The target, an LpdD-like chaperone-like domain-containing protein from Selenomonadales, poses the problem of binding a surface crowded with charge. The site is mostly helical, and its few nonpolar side chains lie among arginines, lysines and carboxylates. A binder must pay for displacing water from these groups with well-placed salt bridges, hydrogen bonds and packing. All structures and binding effects described here are predicted by computation, and none has been measured.

Target sequence: MLSTKITVGSQPYEITAAVTLCGKDVVVAIGGGQAPHVGAAALALPRMSLKNNGVISATASVLCVTGHKEDVITRDAALRMASKLNTTVLVSVGLHLDNATPEDIKRLQANFERLVDKIETWLIKNRG

Starting design, a helical minibinder of 89 residues: NTLRRLQEAAQDQLDLAKSVVSMEKEIAKYAKAVIENAKKGDLEEAKSKAEDVIQDAKLIIETAEVMQELAEKMLELAEEEEEEEEENQ

Predicted complex (target, then binder):
């Protein structure tokens, strides 16, 4: 198994991923803000869409631990990576900022997007 | 087989190219934000958006390096397939 740690941003908007390649399957744990934790987890599986000329898509199962804020971004990240990489992806996300303003949320979202881009680039380089 | 591996590498290259396009669009958005904040004298926010440009530019460089490696792999796979076909003649 091959593993890495990927970090984006700076405090208080720093987000870190622990990424593991388990054969072709991927496990990603993402935490950030003031206290990393697990707020939601999603398991996504790739599938070929017969309606879209064999374009790879994905389906996901989502588990919510507390609150619903991370469930959407966790599901979306898992679906995105599974479809792009055509592999099974398990993602957990826990992001927390006390008294987050709309601007704080925008900054965390931007860093989360960068983190997912970095994860996908690392996986493409190192899988196979 | 070699042809399947070539197709997979080419699909990965296409996906990385699309990611770079998205990152360029983000850079343009953040550069516009620097212009706007500089005009109204909000130096703190202008600096923050300039940092966003730096982060996305670094991502583009990193992605392009992988794209180069992947292009070399595609060429190697294509040459390997050509040799296999010649050996079977």

Each mutant is built on the best design so far, the incumbent, and compared with it. Substitutions always refer to the binder.

The first mutant combines L16F, Q55L and E62K. L16 in helix 1 packs against target I124, while in helix 2 Q55 rests on target R114 and E62 grazes target K118 and T121. Predicted affinity is much lower, and no reliable complex emerges. A lysine facing target K118 could be repelled, and phenylalanine may crowd target I124, but the effects cannot be separated.

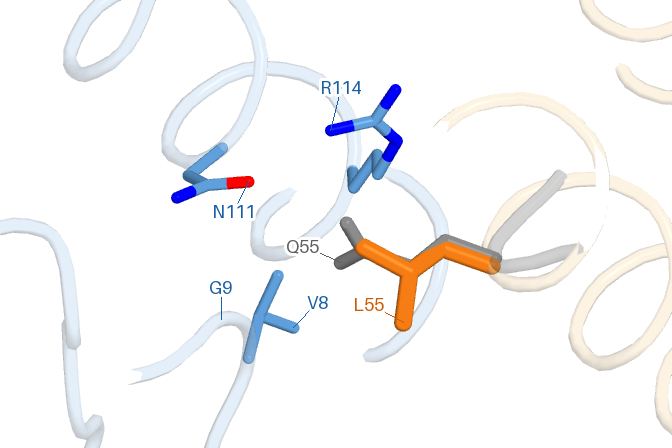
Q55L near target V8, G9, N111 and R114, overlaid on the incumbent's pose, with the old side chain gray, the new one orange and target residues blue. The close-ups each come from a single predicted structure, whose polar contacts are dashed; only those that persist from model to model count as bonds in the text.

D12E, K49A and D56E each alter a salt bridge: D12 pairs with target R127 and packs on target I124, K49 pairs with target E103, and D56 with target R114. Together they give far lower predicted affinity. The binding mode is too uncertain to assign contacts. Alanine removes a charge, and the longer glutamates may misplace charges that they preserve.

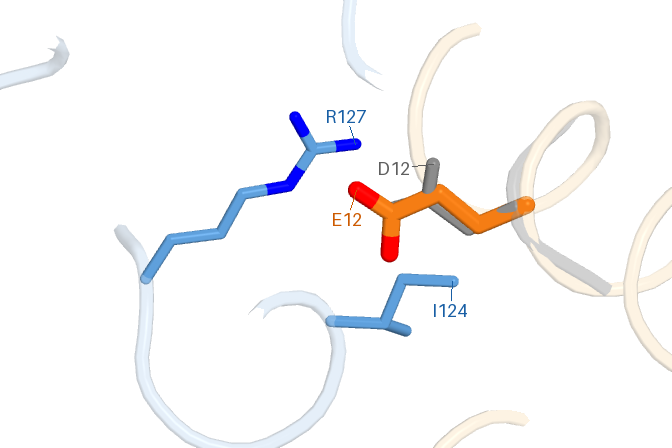
D12E beside target I124 and R127, overlaid on the incumbent's pose.

The next mutant carries D12V, D56L, L59M and E69P. D12, D56 and E69 pair with target R127, R114 and K125, respectively, and L59 lies against target R114 and K118. Predicted affinity falls steeply, again without a dependable pose. Stripping carboxylates from a basic surface is a plausible cause, as is putting proline in helix 2.

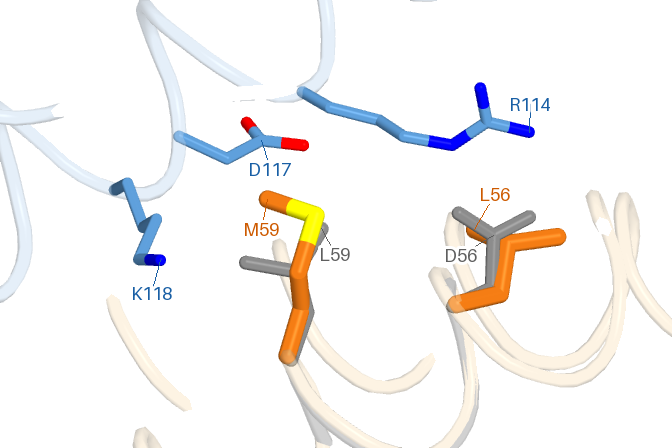
L59M and D56L near target R114, D117 and K118, overlaid on the incumbent's pose.

D15N changes a helix 1 residue that only brushes target K84. Predicted affinity is higher, and this mutant becomes the incumbent. N15 forms a hydrogen bond to the backbone of target K84. Asparagine is about the size of aspartate but can donate hydrogen bonds and costs less to remove from water, which probably suits a backbone partner.

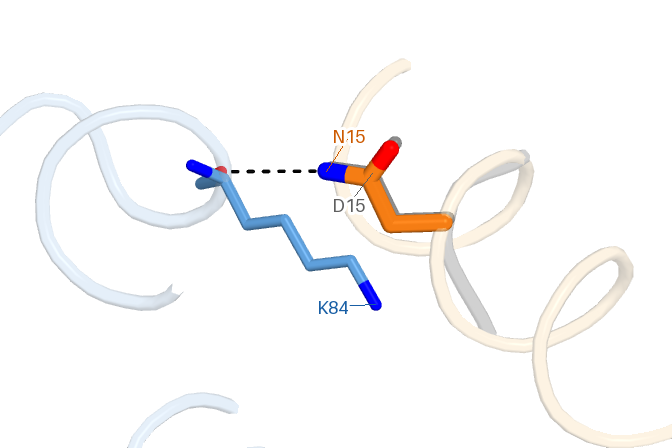
D15N beside target K84.

Y30P, L59K and K73P are made together. Y30 lightly contacts target A110 and R114, L59 packs on target R114 and K118, and K73 just reaches target R127. The mutant has much lower predicted affinity. It adopts a different pose, in which none of the new residues keeps a stable contact. Prolines may distort both helices, and the lysine puts positive charge between basic target residues.

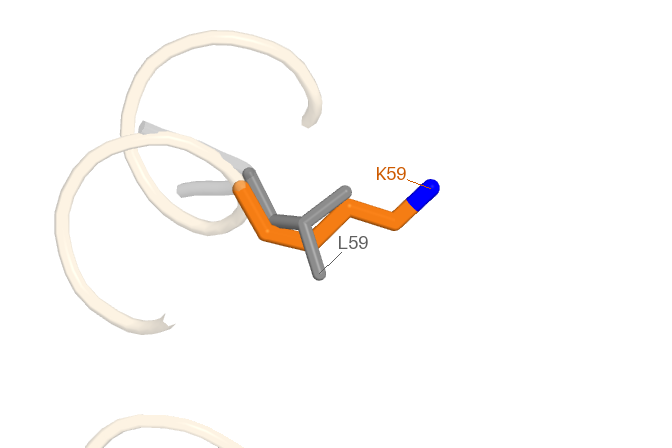
L59K, with the incumbent overlaid on the mutant's pose and no target residue near enough to draw.

D52Y replaces a helix 2 aspartate that forms a salt bridge with target R114. This one substitution leaves predicted affinity far lower. Y52 packs against target R107 and R114, but the salt bridge is gone, and binder Q55 no longer rests on target R114. Aromatic packing apparently cannot make up for a compact carboxylate here.

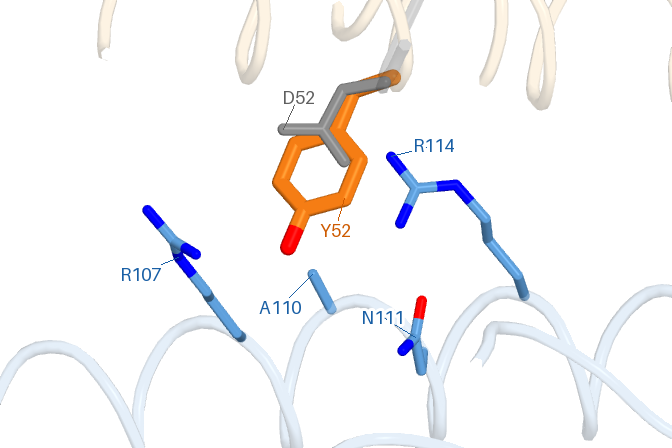
D52Y among target R107, A110, N111 and R114.

E8Q neutralizes a helix 1 residue with no persistent target contact. Predicted affinity is essentially unchanged, and the incumbent is kept. Q8 only skims target R127, suggesting that the position is too peripheral for this change to matter.

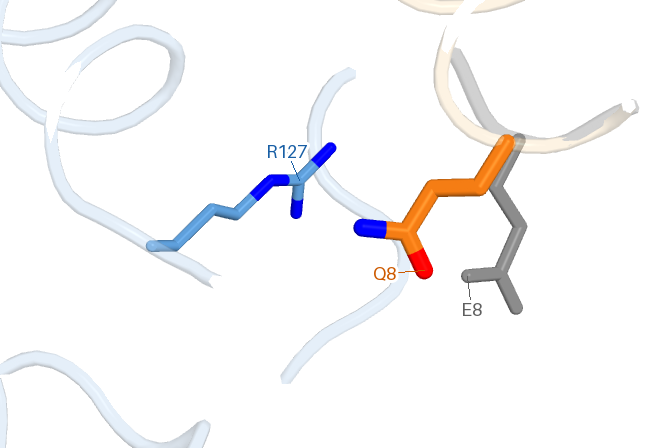
E8Q near target R127.

L16A, T63L and V66I reshape a cluster of uncharged contacts. In the incumbent, L16 packs on target T121 and I124, V66 packs on target T121 and K125, and T63 grazes target T121. The result is much lower predicted affinity, with no trustworthy pose. Alanine may leave a cavity while the larger helix 2 residues crowd the target, although no substitution can be singled out.

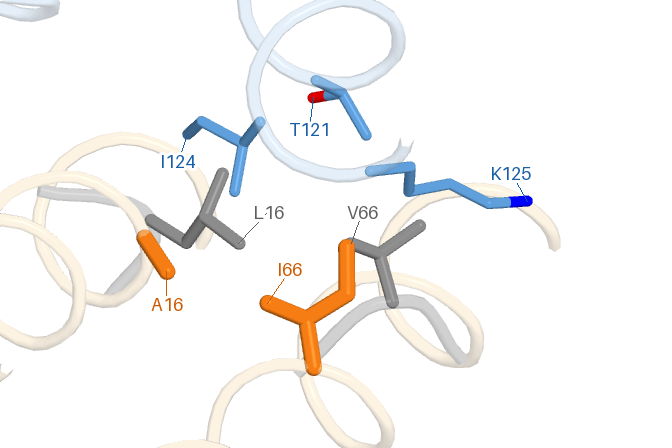
V66I and L16A near target T121, I124 and K125.

Another mutant joins D12Q, E45D and D56E, at residues that form salt bridges with target R127, R107 and R114, respectively. Predicted affinity drops sharply. Q12 still packs on target I124 and hydrogen-bonds to the backbone of target K84, but loses target R127. The shorter D45 has no lasting contact, E56 keeps its salt bridge, and binder Y30 gains a hydrogen bond to target R114. The new hydrogen bonds seem not to offset the lost ion pairs.

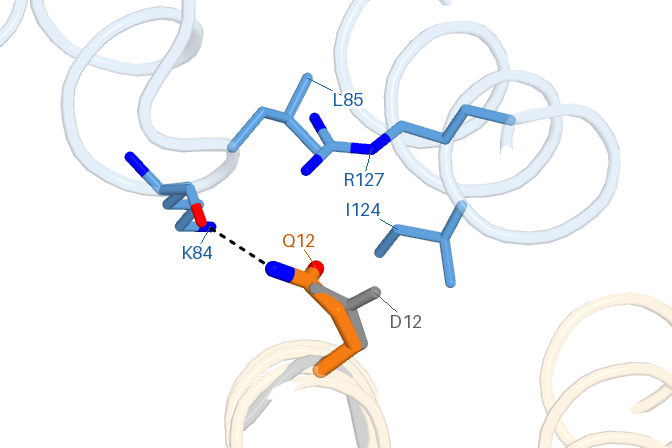
D12Q among target K84, L85, I124 and R127.

M23L, Y30F and V53I are conservative substitutions. M23 in helix 1 packs on target D117, Y30 lightly touches target A110 and R114, and V53 makes no sustained contact. Predicted affinity is lower. L23 now barely reaches target D117, F30 grazes only target R114, and I53 stays clear of the target. Leucine's shorter reach and the missing tyrosine hydroxyl may each contribute.

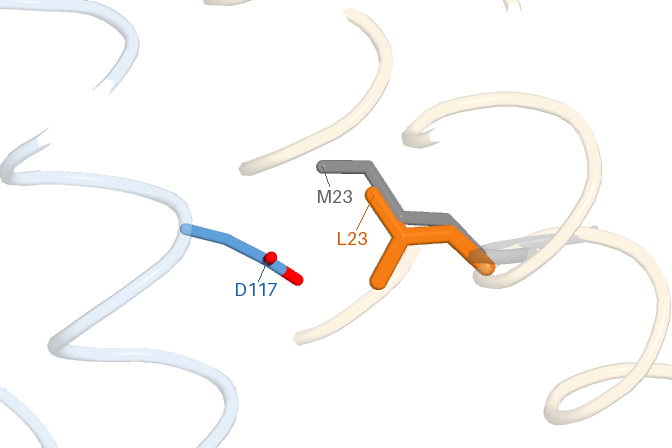
M23L beside target D117.

E45R reverses the charge of a helix 2 residue paired with target R107. Predicted affinity stays about level, so the substitution is not retained. R45 forms a salt bridge with target E103 instead. With both charges nearby on the target, a long side chain of either sign can apparently find a partner.

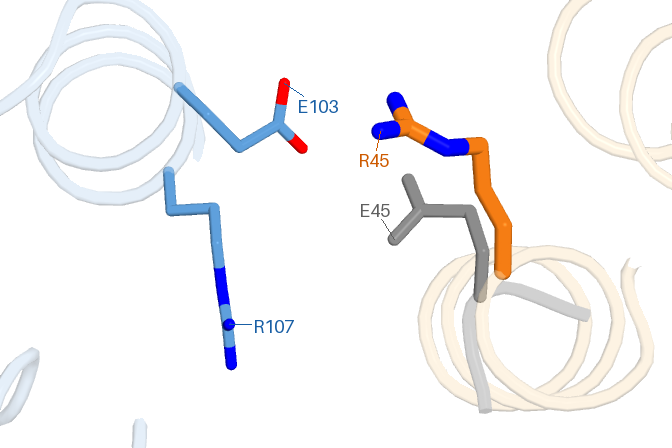
E45R with target E103 and R107.

Y30F, E45D, L59V and E62T all shrink side chains. Y30 brushes target A110 and R114, L59 packs on target R114 and K118, and E45 and E62 pair in the incumbent with target R107 and K118, respectively. Far lower predicted affinity follows. F30 grazes target R114, D45 loses its partner, V59 packs only on target K118, and T62 merely skims target T121. The combined loss of packing and salt bridges is the likely cause.

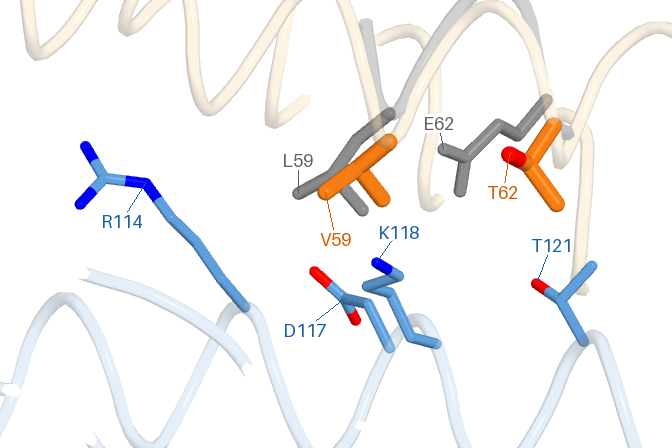
L59V and E62T near target R114, D117, K118 and T121.

L59K is next made alone, replacing the leucine that lies against target R114 and K118. Predicted affinity is much lower. The pose shifts, and K59 has no stable target contact, so this substitution suffices to disrupt the modelled interface without the earlier prolines. Leucine probably fits against the hydrocarbon stems of these basic residues, whereas lysine brings a like charge to their tips.

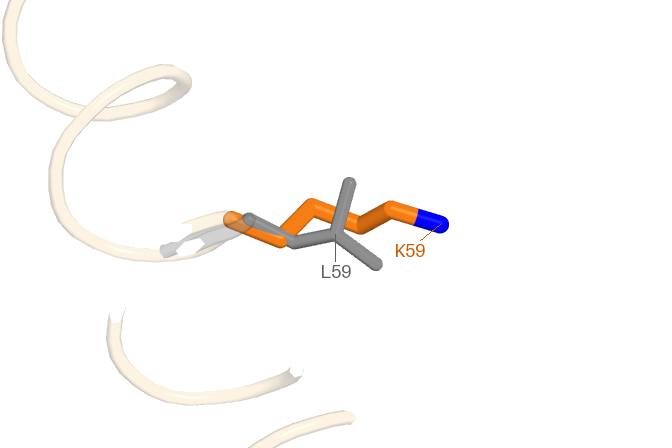
L59K as a single substitution, with the incumbent overlaid on the mutant's pose and no target residue near enough to draw.

Y30H alters the helix 1 tyrosine that lightly contacts target A110 and R114. For this mutant, predicted affinity is lower. H30 still grazes target R114 but no longer target A110, as with phenylalanine. Tyrosine's extra reach may help, although such faint contacts explain the result poorly.

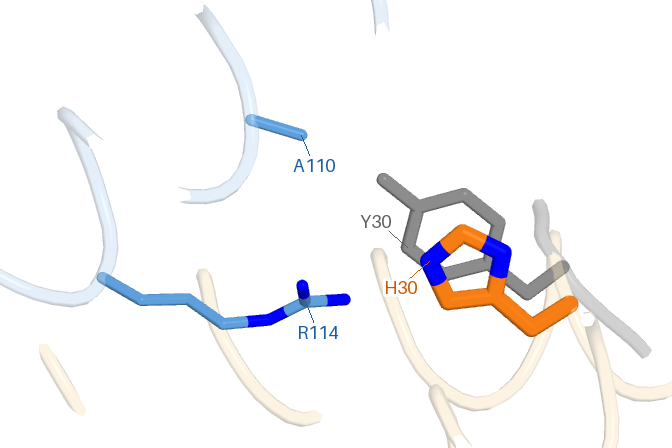
Y30H near target A110 and R114.

D12Y, D56E and V66I enlarge interface residues. D12 contacts target I124 and R127, D56 pairs with target R114, and V66 packs on target T121 and K125. Predicted affinity is far lower, and the binder cannot be placed with confidence. Tyrosine removes a charge and may be too bulky. However, positions 12 and 56 have always changed together, so their separate contributions are unknown.

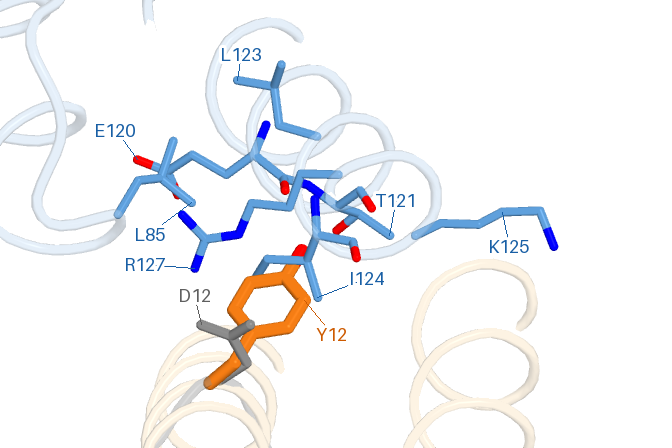
D12Y near target L85, T121, I124 and R127, overlaid on the incumbent's pose.

M23R, I35K and S48F span both helices. M23 packs on target D117, I35 has no regular target contact, and S48 hydrogen-bonds to target R107. This combination has higher predicted affinity and becomes the incumbent. R23 forms a salt bridge with target D117, despite lying near the like charge of target R114. F48 packs on target Y13 and R107, K35 remains out of contact, and binder Q55 gains a hydrogen bond to the backbone of target G9. Arginine preserves methionine's reach while adding a complementary charge, and an aromatic ring suits an arginine neighbor. Either could underlie the gain.

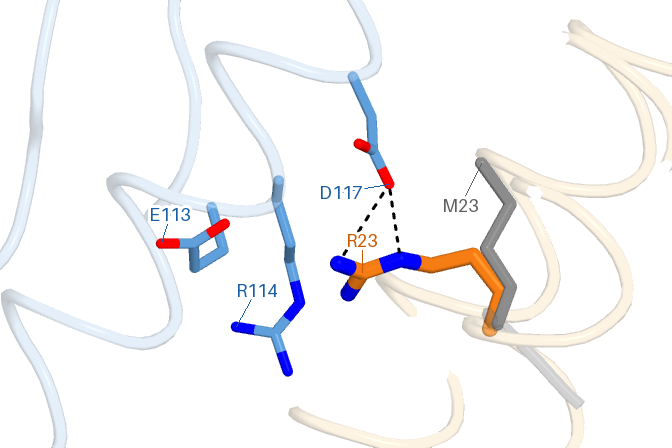
M23R with target E113, R114 and D117.

Q11R, Q55E, T63I and A64S are introduced on that background. Q11 and A64 lack persistent contacts, Q55 packs on target R114 and hydrogen-bonds to the backbone of target G9, and T63 brushes target T121. Predicted affinity is higher, and all four are carried forward. R11 packs against target I56, on a strand, and E55 keeps its packing on target R114 while giving up the hydrogen bond. I63 still only grazes target T121, S64 makes no contact, and binder R23 gains a salt bridge with target E113. A wider interface and more negative charge near target R114 may both help, but no substitution is isolated.

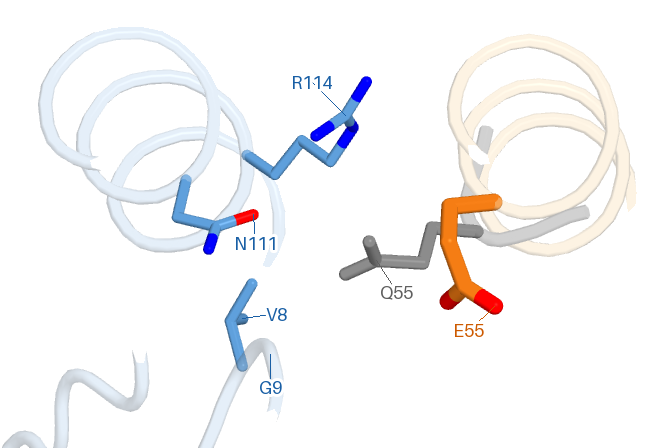
Q55E near target V8, G9, N111 and R114.

This mutant is the best design overall, carrying Q11R, D15N, M23R, I35K, S48F, Q55E, T63I and A64S. Its interface is modelled with confidence, and its predicted affinity is much higher than that of the starting design.

Final sequence: NTLRRLQEAARDQLNLAKSVVSREKEIAKYAKAVKENAKKGDLEEAKFKAEDVIEDAKLIIEISEVMQELAEKMLELAEEEEEEEEENQ

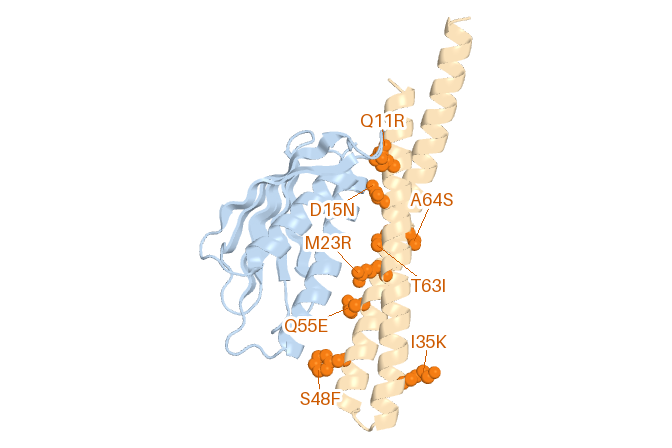
The final complex, with the target pale blue, the binder pale orange and side chains that differ from the start as orange spheres.

The predictions favor a binder that pairs with the charged tips of this target's side chains and packs against their stems. Single substitutions give the clearest support to D52, paired with target R114, to L59, lying across target R114 and K118, and to N15, bonded to the backbone of target K84. Y30 is also preferred over histidine.

Evidence from combined substitutions favors keeping the carboxylates D12, D56, E62 and E69 opposite target R127, R114, K118 and K125, respectively, and the medium-sized nonpolar L16 and V66 against target T121, I124 and K125. With the same caveat, it favors R23 facing target E113 and D117, F48 on target R107, E55 on target R114 and R11 on target I56. Position 45 accepts a long side chain of either charge, and position 8 tolerates neutralization.

The changes to avoid, by these predictions, are positive charge at position 59 and an aromatic replacement for D52. Less certainly, they also include helical prolines, removing or resizing paired carboxylates, and shrinking the packed leucines.